# Substitutions in an antibody Fv modelled against UPF0102 protein UW61_C0043G0005

The starting design is an antibody Fv that sits against the bacterial UPF0102 protein UW61_C0043G0005, mainly through its heavy-chain loops. All structures and binding changes described here are computational predictions rather than experimental observations.

Target: MKKLNTEMGRRGEKIASEFLAKKGYRILARNFRTRFGEIDLIAAKDGILVFVEVKLKVGDDFGTPEEMIDRKKVRQIEKTAQSFLMENPEYESRYESLRIDAVCIVLDAGGQVKRISQYENIGF

Starting design: VH: QVQLVQSGAEVKKPGASVKVSCKAFGFTNLYTKYHWVRQAPGQGLEWVGWIRLLTGKTNYAQKFQGRVTMTRDTSISTAYMELSRLRSDDTAVYYCARPNEDLLESNGLAYWGQGTMVTVSS VL: DIQMTQSPSSVSASVGDRVTIACRASQSVSNKLNWYQQRPGKAPQLLIYAASTLASGVPSRFSGSGSGTDFTLTINSLQPEDFATYYCQQGYSFPYTFGGGTKLEIK

This is the structural model for those sequences.
Amino acid sequence: MKKLNTEMGRRGEKIASEFLAKKGYRILARNFRTRFGEIDLIAAKDGILVFVEVKLKVGDDFGTPEEMIDRKKVRQIEKTAQSFLMENPEYESRYESLRIDAVCIVLDAGGQVKRISQYENIGF
Amino acid sequence: QVQLVQSGAEVKKPGASVKVSCKAFGFTNLYTKYHWVRQAPGQGLEWVGWIRLLTGKTNYAQKFQGRVTMTRDTSISTAYMELSRLRSDDTAVYYCARPNEDLLESNGLAYWGQGTMVTVSS
Amino acid sequence: DIQMTQSPSSVSASVGDRVTIACRASQSVSNKLNWYQQRPGKAPQLLIYAASTLASGVPSRFSGSGSGTDFTLTINSLQPEDFATYYCQQGYSFPYTFGGGTKLEIK
């Protein structure tokens, strides 16, 4: 869930990118935009190219993956991912699998990270 | 639960074309590549190419370039392979296959269709 | 294209035997080497991926080893259901290529 506050959005994406890097992902792009929409992070690990939606919330944890991303957002990410692959045809060939994930960040009242969760394969 | 189901056997004459379908059931991710692999009677396995259902992008083995066309219909989760200008040495079982849908760190083809026998004879 | 050479092309063995099948790539494929088992009239089944990782449901008597160009499939204590044809396949670069196969026959 992207906040209207641009500063909070940038912080969420930084936290998410560092989290993914620690898990062995290589960050390939940030804030990739087209006329169809935006993808917060594009990352890769081994044979998987992952399109990442970053959600940041203060307080309680997130619910199910369906509560984090609706079908409309998934379709937007799919169209934007297709544009990314058209612009980067070597990535289309290189990566056997594509995935849409959410990285969900919960902050406490003091602004410290309380929890980070990665929800894999939420595109369907 | 998950499975790939292919269209039935075909008998064709030299010079004709054949189109084989591969429908995916129960998979939760259709973003992977769908591979086509053939096997002539009594012989080994030969990779034909892949299609990615999401993008429609394809990659064909050079041997088949200009004779094979892979397409898809995402609304019914189906991949197609069409081979034209058939010769007797195209007689083979044609398989579709794909990787495991979860946490794919390998290029192993975990799921295979049952195969479609294509016989090319005069 | 990366050529995959399997040896032997066939082997006769008894239940309880240990069998080793070799696969050699014409250039490095890192650990992107897969093994398949195929029974007559059936589709191949993934046995081992990433050179040494057993696919789901595969008995522990199967093992894979190697990296780069030289790979081995080992079957410890053969069972009657293991008599089939085995293929290696590189998944490193397109076109994917398979070894010629090793037919394992009961003695």

Binder residues carry the prefix H: (heavy) or L: (light), and target residues have none. Numbering is sequential along each chain.

Glu96, in a target loop, receives hydrogen bonds from H:His35 and L:Tyr96. CDR-H2 gathers around the helical Glu92, which forms a salt bridge with H:Arg52. In CDR-H1, H:Tyr31 lies against Glu78, Leu98 and Ile100, while CDR-H3 reaches Asp46 and Ile48. Each candidate is compared with the parent sequence, meaning the best design up to that point.

## H:Thr28→Phe + H:His35→Asn + H:Arg52→Tyr

This candidate is predicted to bind far more weakly and cannot be placed reliably on the target. In the parent, H:His35 hydrogen-bonds to Glu96, and H:Arg52 engages both the Glu92 carboxylate and the backbone of Glu92, Tyr95 and Glu96. H:Thr28 is peripheral. Disruption of the polar network is a plausible cause, although the three effects cannot be separated.

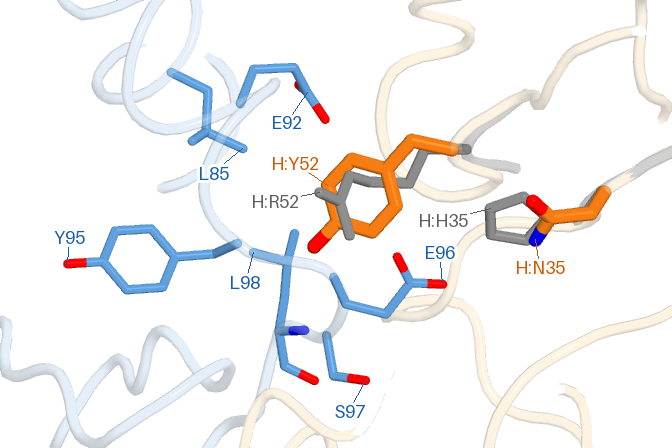
H:Arg52→Tyr and H:His35→Asn are overlaid on the parent pose near Glu92, Tyr95 and Glu96, with old side chains gray, new ones orange and target residues blue. These views use one predicted model apiece and draw its polar contacts as dashes; some don't hold up in repeat predictions, and the text doesn't count them.

## H:Thr28→Ala + H:Trp50→Ser + H:Leu104→Glu

The combination is computed to be strongly unfavorable, and no dependable pose emerges. H:Trp50 only grazes Glu92 and Ser93 in the parent, but its ring may support neighboring side chains. Glutamate at H:104 would put a charge beside nonpolar Ile48 and acidic Asp46. Either change could contribute, as could the alanine at H:28.

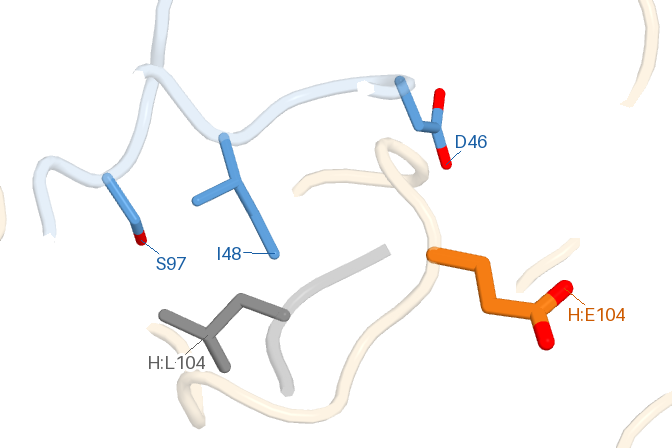
H:Leu104→Glu is overlaid on the parent pose beside Asp46, Ile48 and Ser97.

## H:Leu104→Ala

Alanine is predicted to improve binding and enters the parent sequence. Leucine rests against Ile48, whereas alanine only brushes Asp46, Gly47 and Ile48. Reduced contact does not itself explain the gain, though a smaller residue may let CDR-H3 settle more easily.

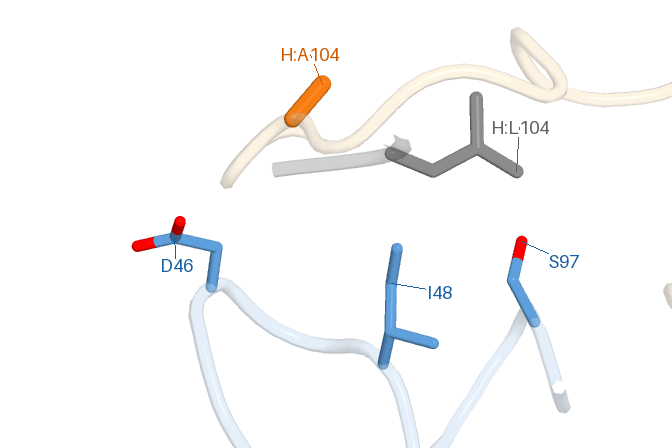
H:Leu104→Ala is shown with Asp46, Ile48 and Ser97.

## L:Tyr96→Val

This candidate is far inferior by the score. The tyrosine hydrogen-bonds to target Glu96, and valine has neither the reach nor a donor group to do so. The variant's placement is uncertain, consistent with this bond helping to anchor the Fv.

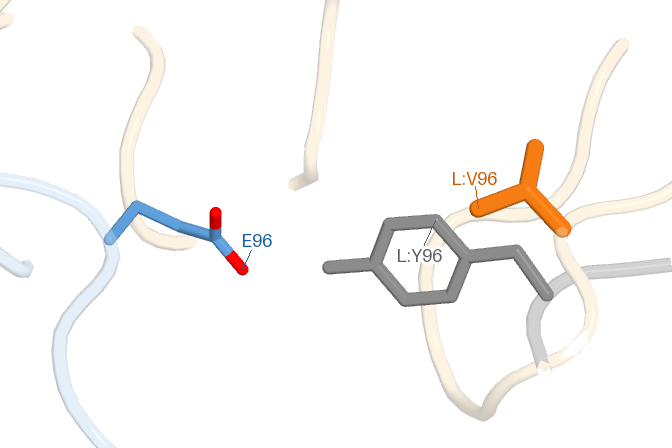
L:Tyr96→Val is shown with target Glu96.

## H:Thr28→Asp + H:Lys57→Asn + H:Leu103→Thr

The candidate is predicted to bind more tightly, and all three substitutions are carried forward. H:Asn57 keeps the lysine's contact with Glu92 and adds a hydrogen bond to it. H:Asp28 gives up the threonine's hydrogen bond to Asn121, and H:Thr103 loses the leucine's contact with Ile48.

Elsewhere, H:Tyr31 gains a backbone-to-backbone hydrogen bond with Leu98, and H:Glu101 now meets Ile48 and forms a salt bridge with Arg99. The benefit may therefore be partly indirect, and this comparison alone cannot assign it to one substitution.

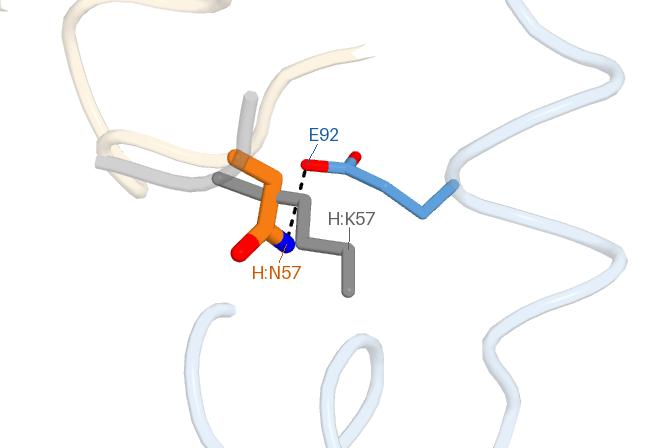
H:Lys57→Asn is shown beside Glu92.

## H:Tyr31→Phe

Phenylalanine is predicted to impair binding severely. The parent tyrosine hydrogen-bonds to Glu78 and the Gly123 backbone while lying against Leu98. Phenylalanine keeps the ring but lacks the hydroxyl, which suggests that this polar group matters. The modelled complex is too uncertain to show what replaces those contacts.

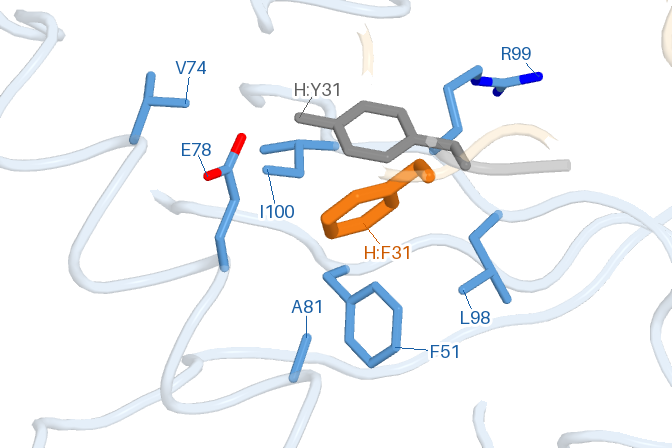
H:Tyr31→Phe is shown among Phe51, Glu78, Leu98 and Ile100.

## H:Glu105→Asn

The substitution is computed to be roughly neutral and is not retained. Both residues hydrogen-bond to Asp46 backbone to backbone, an interaction that needs no particular side chain. Asparagine adds some packing against Asp46 without evident benefit.

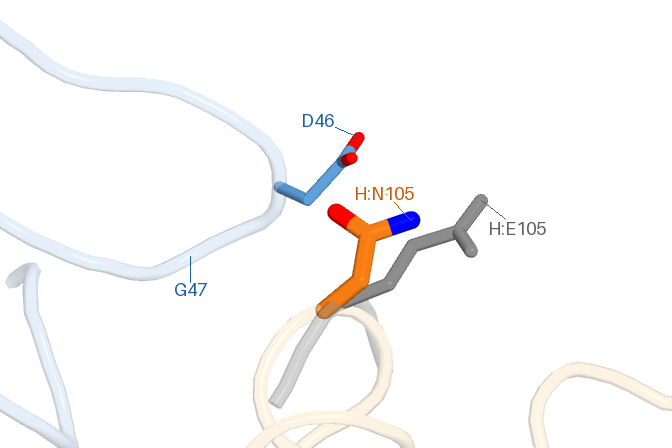
H:Glu105→Asn is shown with Asp46 and Gly47.

## H:Gly26→Ile + H:Asp28→Gln + H:Lys33→His

Together these substitutions are computed to be highly unfavorable, leaving the binding mode unresolved. In the parent, H:Gly26 and H:Asp28 make little or no contact, while H:Lys33 lies against Glu96 and hydrogen-bonds to the backbone of Glu92 and Ser93. The shorter histidine may not reach that backbone, but replacing glycine could also distort CDR-H1.

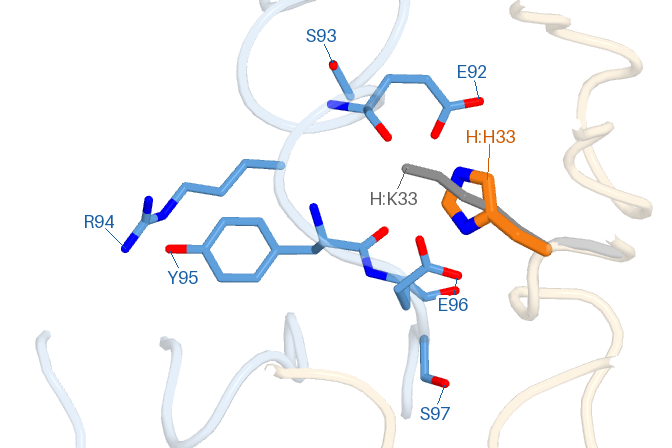
H:Lys33→His is overlaid on the parent pose near Glu92, Ser93 and Glu96.

## H:Asp28→Gly + H:Arg52→Gly + H:Thr55→Ser

This candidate is inferior by the score. H:Gly52 loses the arginine's salt bridge and its hydrogen bonds to the target backbone. H:Ser55 preserves the bond to Glu92 and touches Leu85, while H:Gly28 remains marginal. H:Tyr31 also shifts a hydrogen bond from Gly123 to Phe124. The missing arginine is the likeliest cause, though it is not isolated here.

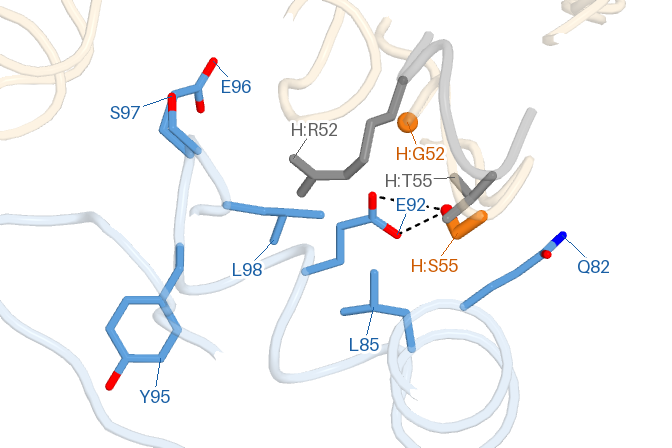
H:Arg52→Gly and H:Thr55→Ser are shown with Leu85, Glu92, Tyr95 and Glu96.

## H:Asn107→Gly

Glycine is computed to be favorable and joins the parent sequence. The asparagine's contact with Glu96 disappears, and H:Glu105 gains one with Gly47. Glycine may relieve crowding near Glu96 or permit a better CDR-H3 conformation.

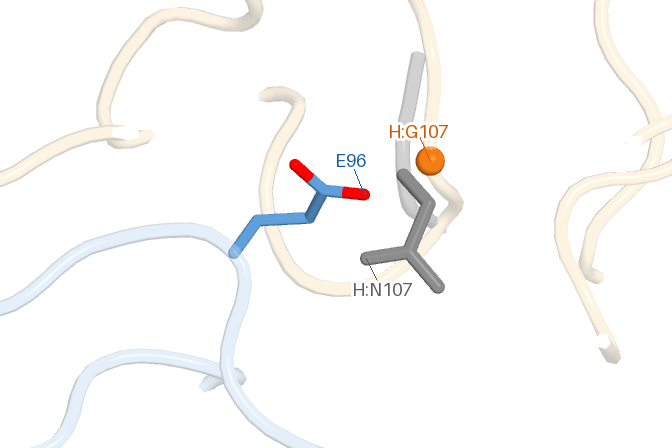
H:Asn107→Gly is shown beside Glu96.

## H:Arg52→Pro

With proline, the Fv is predicted to bind much more weakly. Proline still touches Glu92 but supplies no charge or hydrogen-bond donor. H:Lys33 also loses its bond to Ser93, and H:Trp50 its contact with Glu92. This single substitution supports a central role for the arginine, although proline's rigid backbone may add to the penalty.

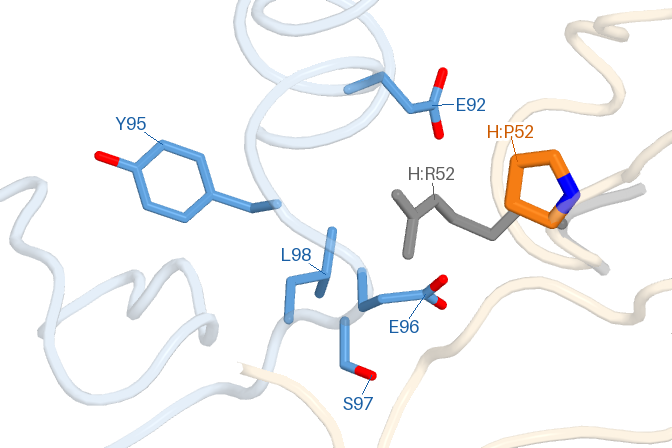
H:Arg52→Pro is shown with Glu92, Tyr95, Glu96 and Leu98.

## H:Phe27→Tyr

Predicted binding is essentially unchanged, so the parent sequence stays. Tyrosine reaches Phe124, whereas phenylalanine has no persistent target contact. This extra packing at the target's C-terminus appears to be worth little.

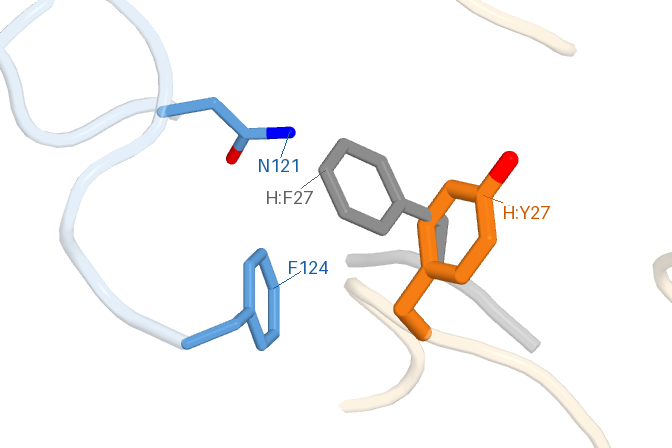
H:Phe27→Tyr is shown near Asn121 and Phe124.

## H:Tyr31→Leu

Leucine is predicted to impair binding. It keeps the backbone bond with Leu98 and lies against Leu98 and Arg99, but no longer engages Glu78, Ile100 or Gly123. A shorter, purely nonpolar side chain seems to satisfy only part of this site.

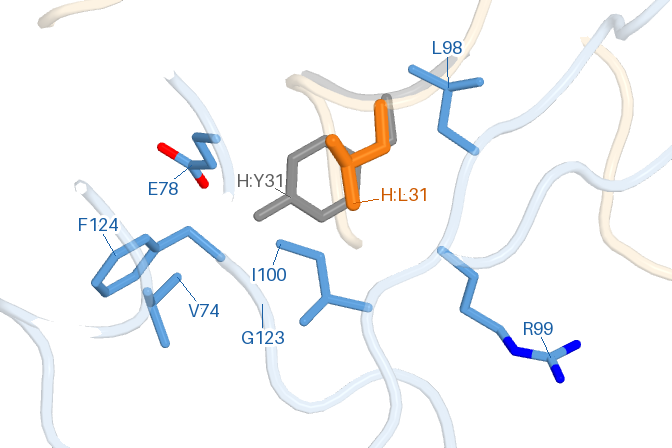
H:Tyr31→Leu is shown with Glu78, Leu98, Arg99, Ile100 and Gly123.

## H:Glu101→Asp

The candidate is comparable to the parent by the score and is not adopted. Aspartate keeps the Ile48 contact but loses both the salt bridge to Arg99 and the close approach to Glu120. The lost attraction and the relieved repulsion may offset each other.

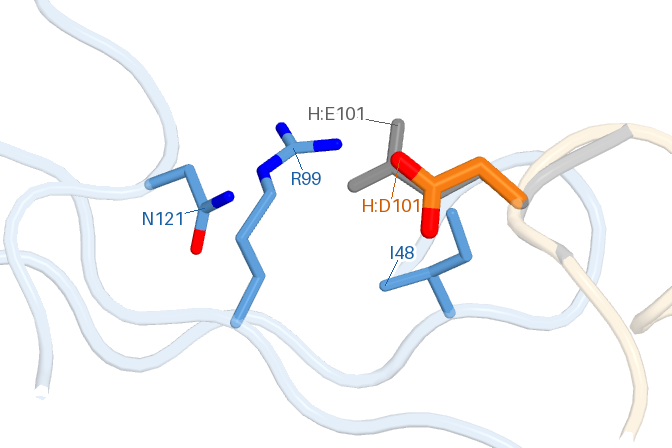
H:Glu101→Asp is shown with Ile48, Arg99 and Asn121.

## H:Asp28→Thr

Returning to threonine is computed to be unfavorable. Aspartate rests against Phe124, whereas threonine hydrogen-bonds to Asn121. H:Tyr31 loses its backbone bond with Leu98, and H:Asn29 bonds to that backbone instead. Aspartate may thus favor a CDR-H1 arrangement that pairs better with the target strand, outweighing the threonine's local hydrogen bonds.

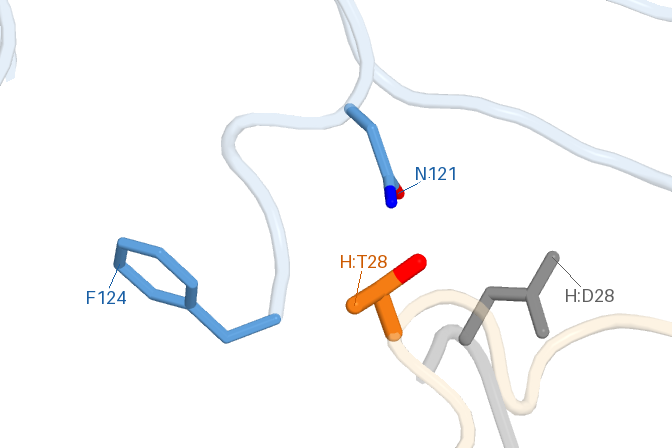
H:Asp28→Thr is shown beside Asn121 and Phe124.

## H:Tyr31→Trp

The tryptophan candidate is predicted to bind more weakly. Its larger ring adds contacts with Phe51 and Ala81, but the hydrogen bonds to Glu78 and Gly123 disappear. The H:Glu101 salt bridge and the H:Trp50 contact with Glu92 are also lost. All three replacements at H:31 lack the hydroxyl, a plausible shared defect, though the contacts do not explain why phenylalanine suffers most.

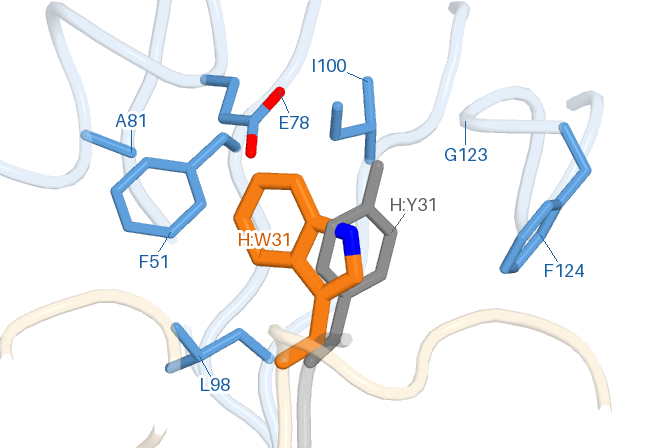
H:Tyr31→Trp is shown among Phe51, Glu78, Ala81, Leu98 and Ile100.

## H:Thr28→Asp + H:Lys57→Asn + H:Leu103→Thr + H:Leu104→Ala + H:Asn107→Gly

The best design of the series combines these five retained substitutions. It is far superior to the starting design by the score, and its interface is modelled with confidence.

Final design: VH: QVQLVQSGAEVKKPGASVKVSCKAFGFDNLYTKYHWVRQAPGQGLEWVGWIRLLTGNTNYAQKFQGRVTMTRDTSISTAYMELSRLRSDDTAVYYCARPNEDTAESGGLAYWGQGTMVTVSS VL: DIQMTQSPSSVSASVGDRVTIACRASQSVSNKLNWYQQRPGKAPQLLIYAASTLASGVPSRFSGSGSGTDFTLTINSLQPEDFATYYCQQGYSFPYTFGGGTKLEIK

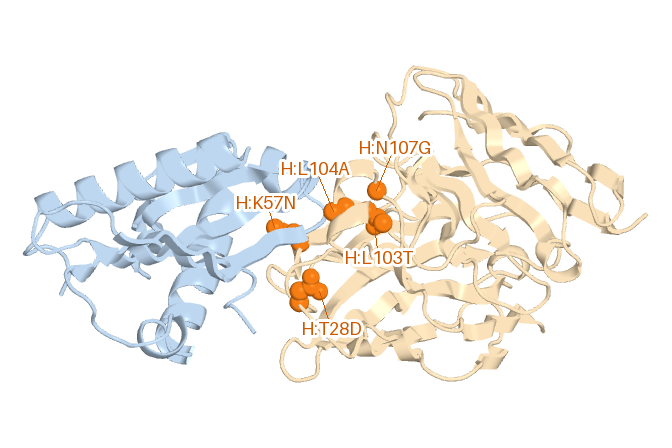
The whole final complex is shown with the target pale blue, the binder pale orange and the side chains that differ from the start as orange spheres.

The predictions favor a binder that surrounds the target's glutamates and nearby backbone with hydrogen-bond donors. Arginine at H:52 serves Glu92, supported by the small polar H:Thr55 and H:Asn57, while H:Lys33 reaches the adjacent backbone. H:His35 and L:Tyr96 serve Glu96. At H:31, tyrosine is preferred, probably because it combines packing against Leu98 and Ile100 with a hydrogen bond to Glu78. Single substitutions support the preferences at H:31, H:52 and L:96, whereas the others rest on contacts and combined changes.

Around this core, the predictions favor aspartate over threonine at H:28 and small residues at H:104 and H:107. Conservative changes at H:27, H:101 and H:105 make little difference. The changes to avoid are those that strip donors from the core or trade them for nonpolar bulk, since added contact alone does not reliably improve predicted binding.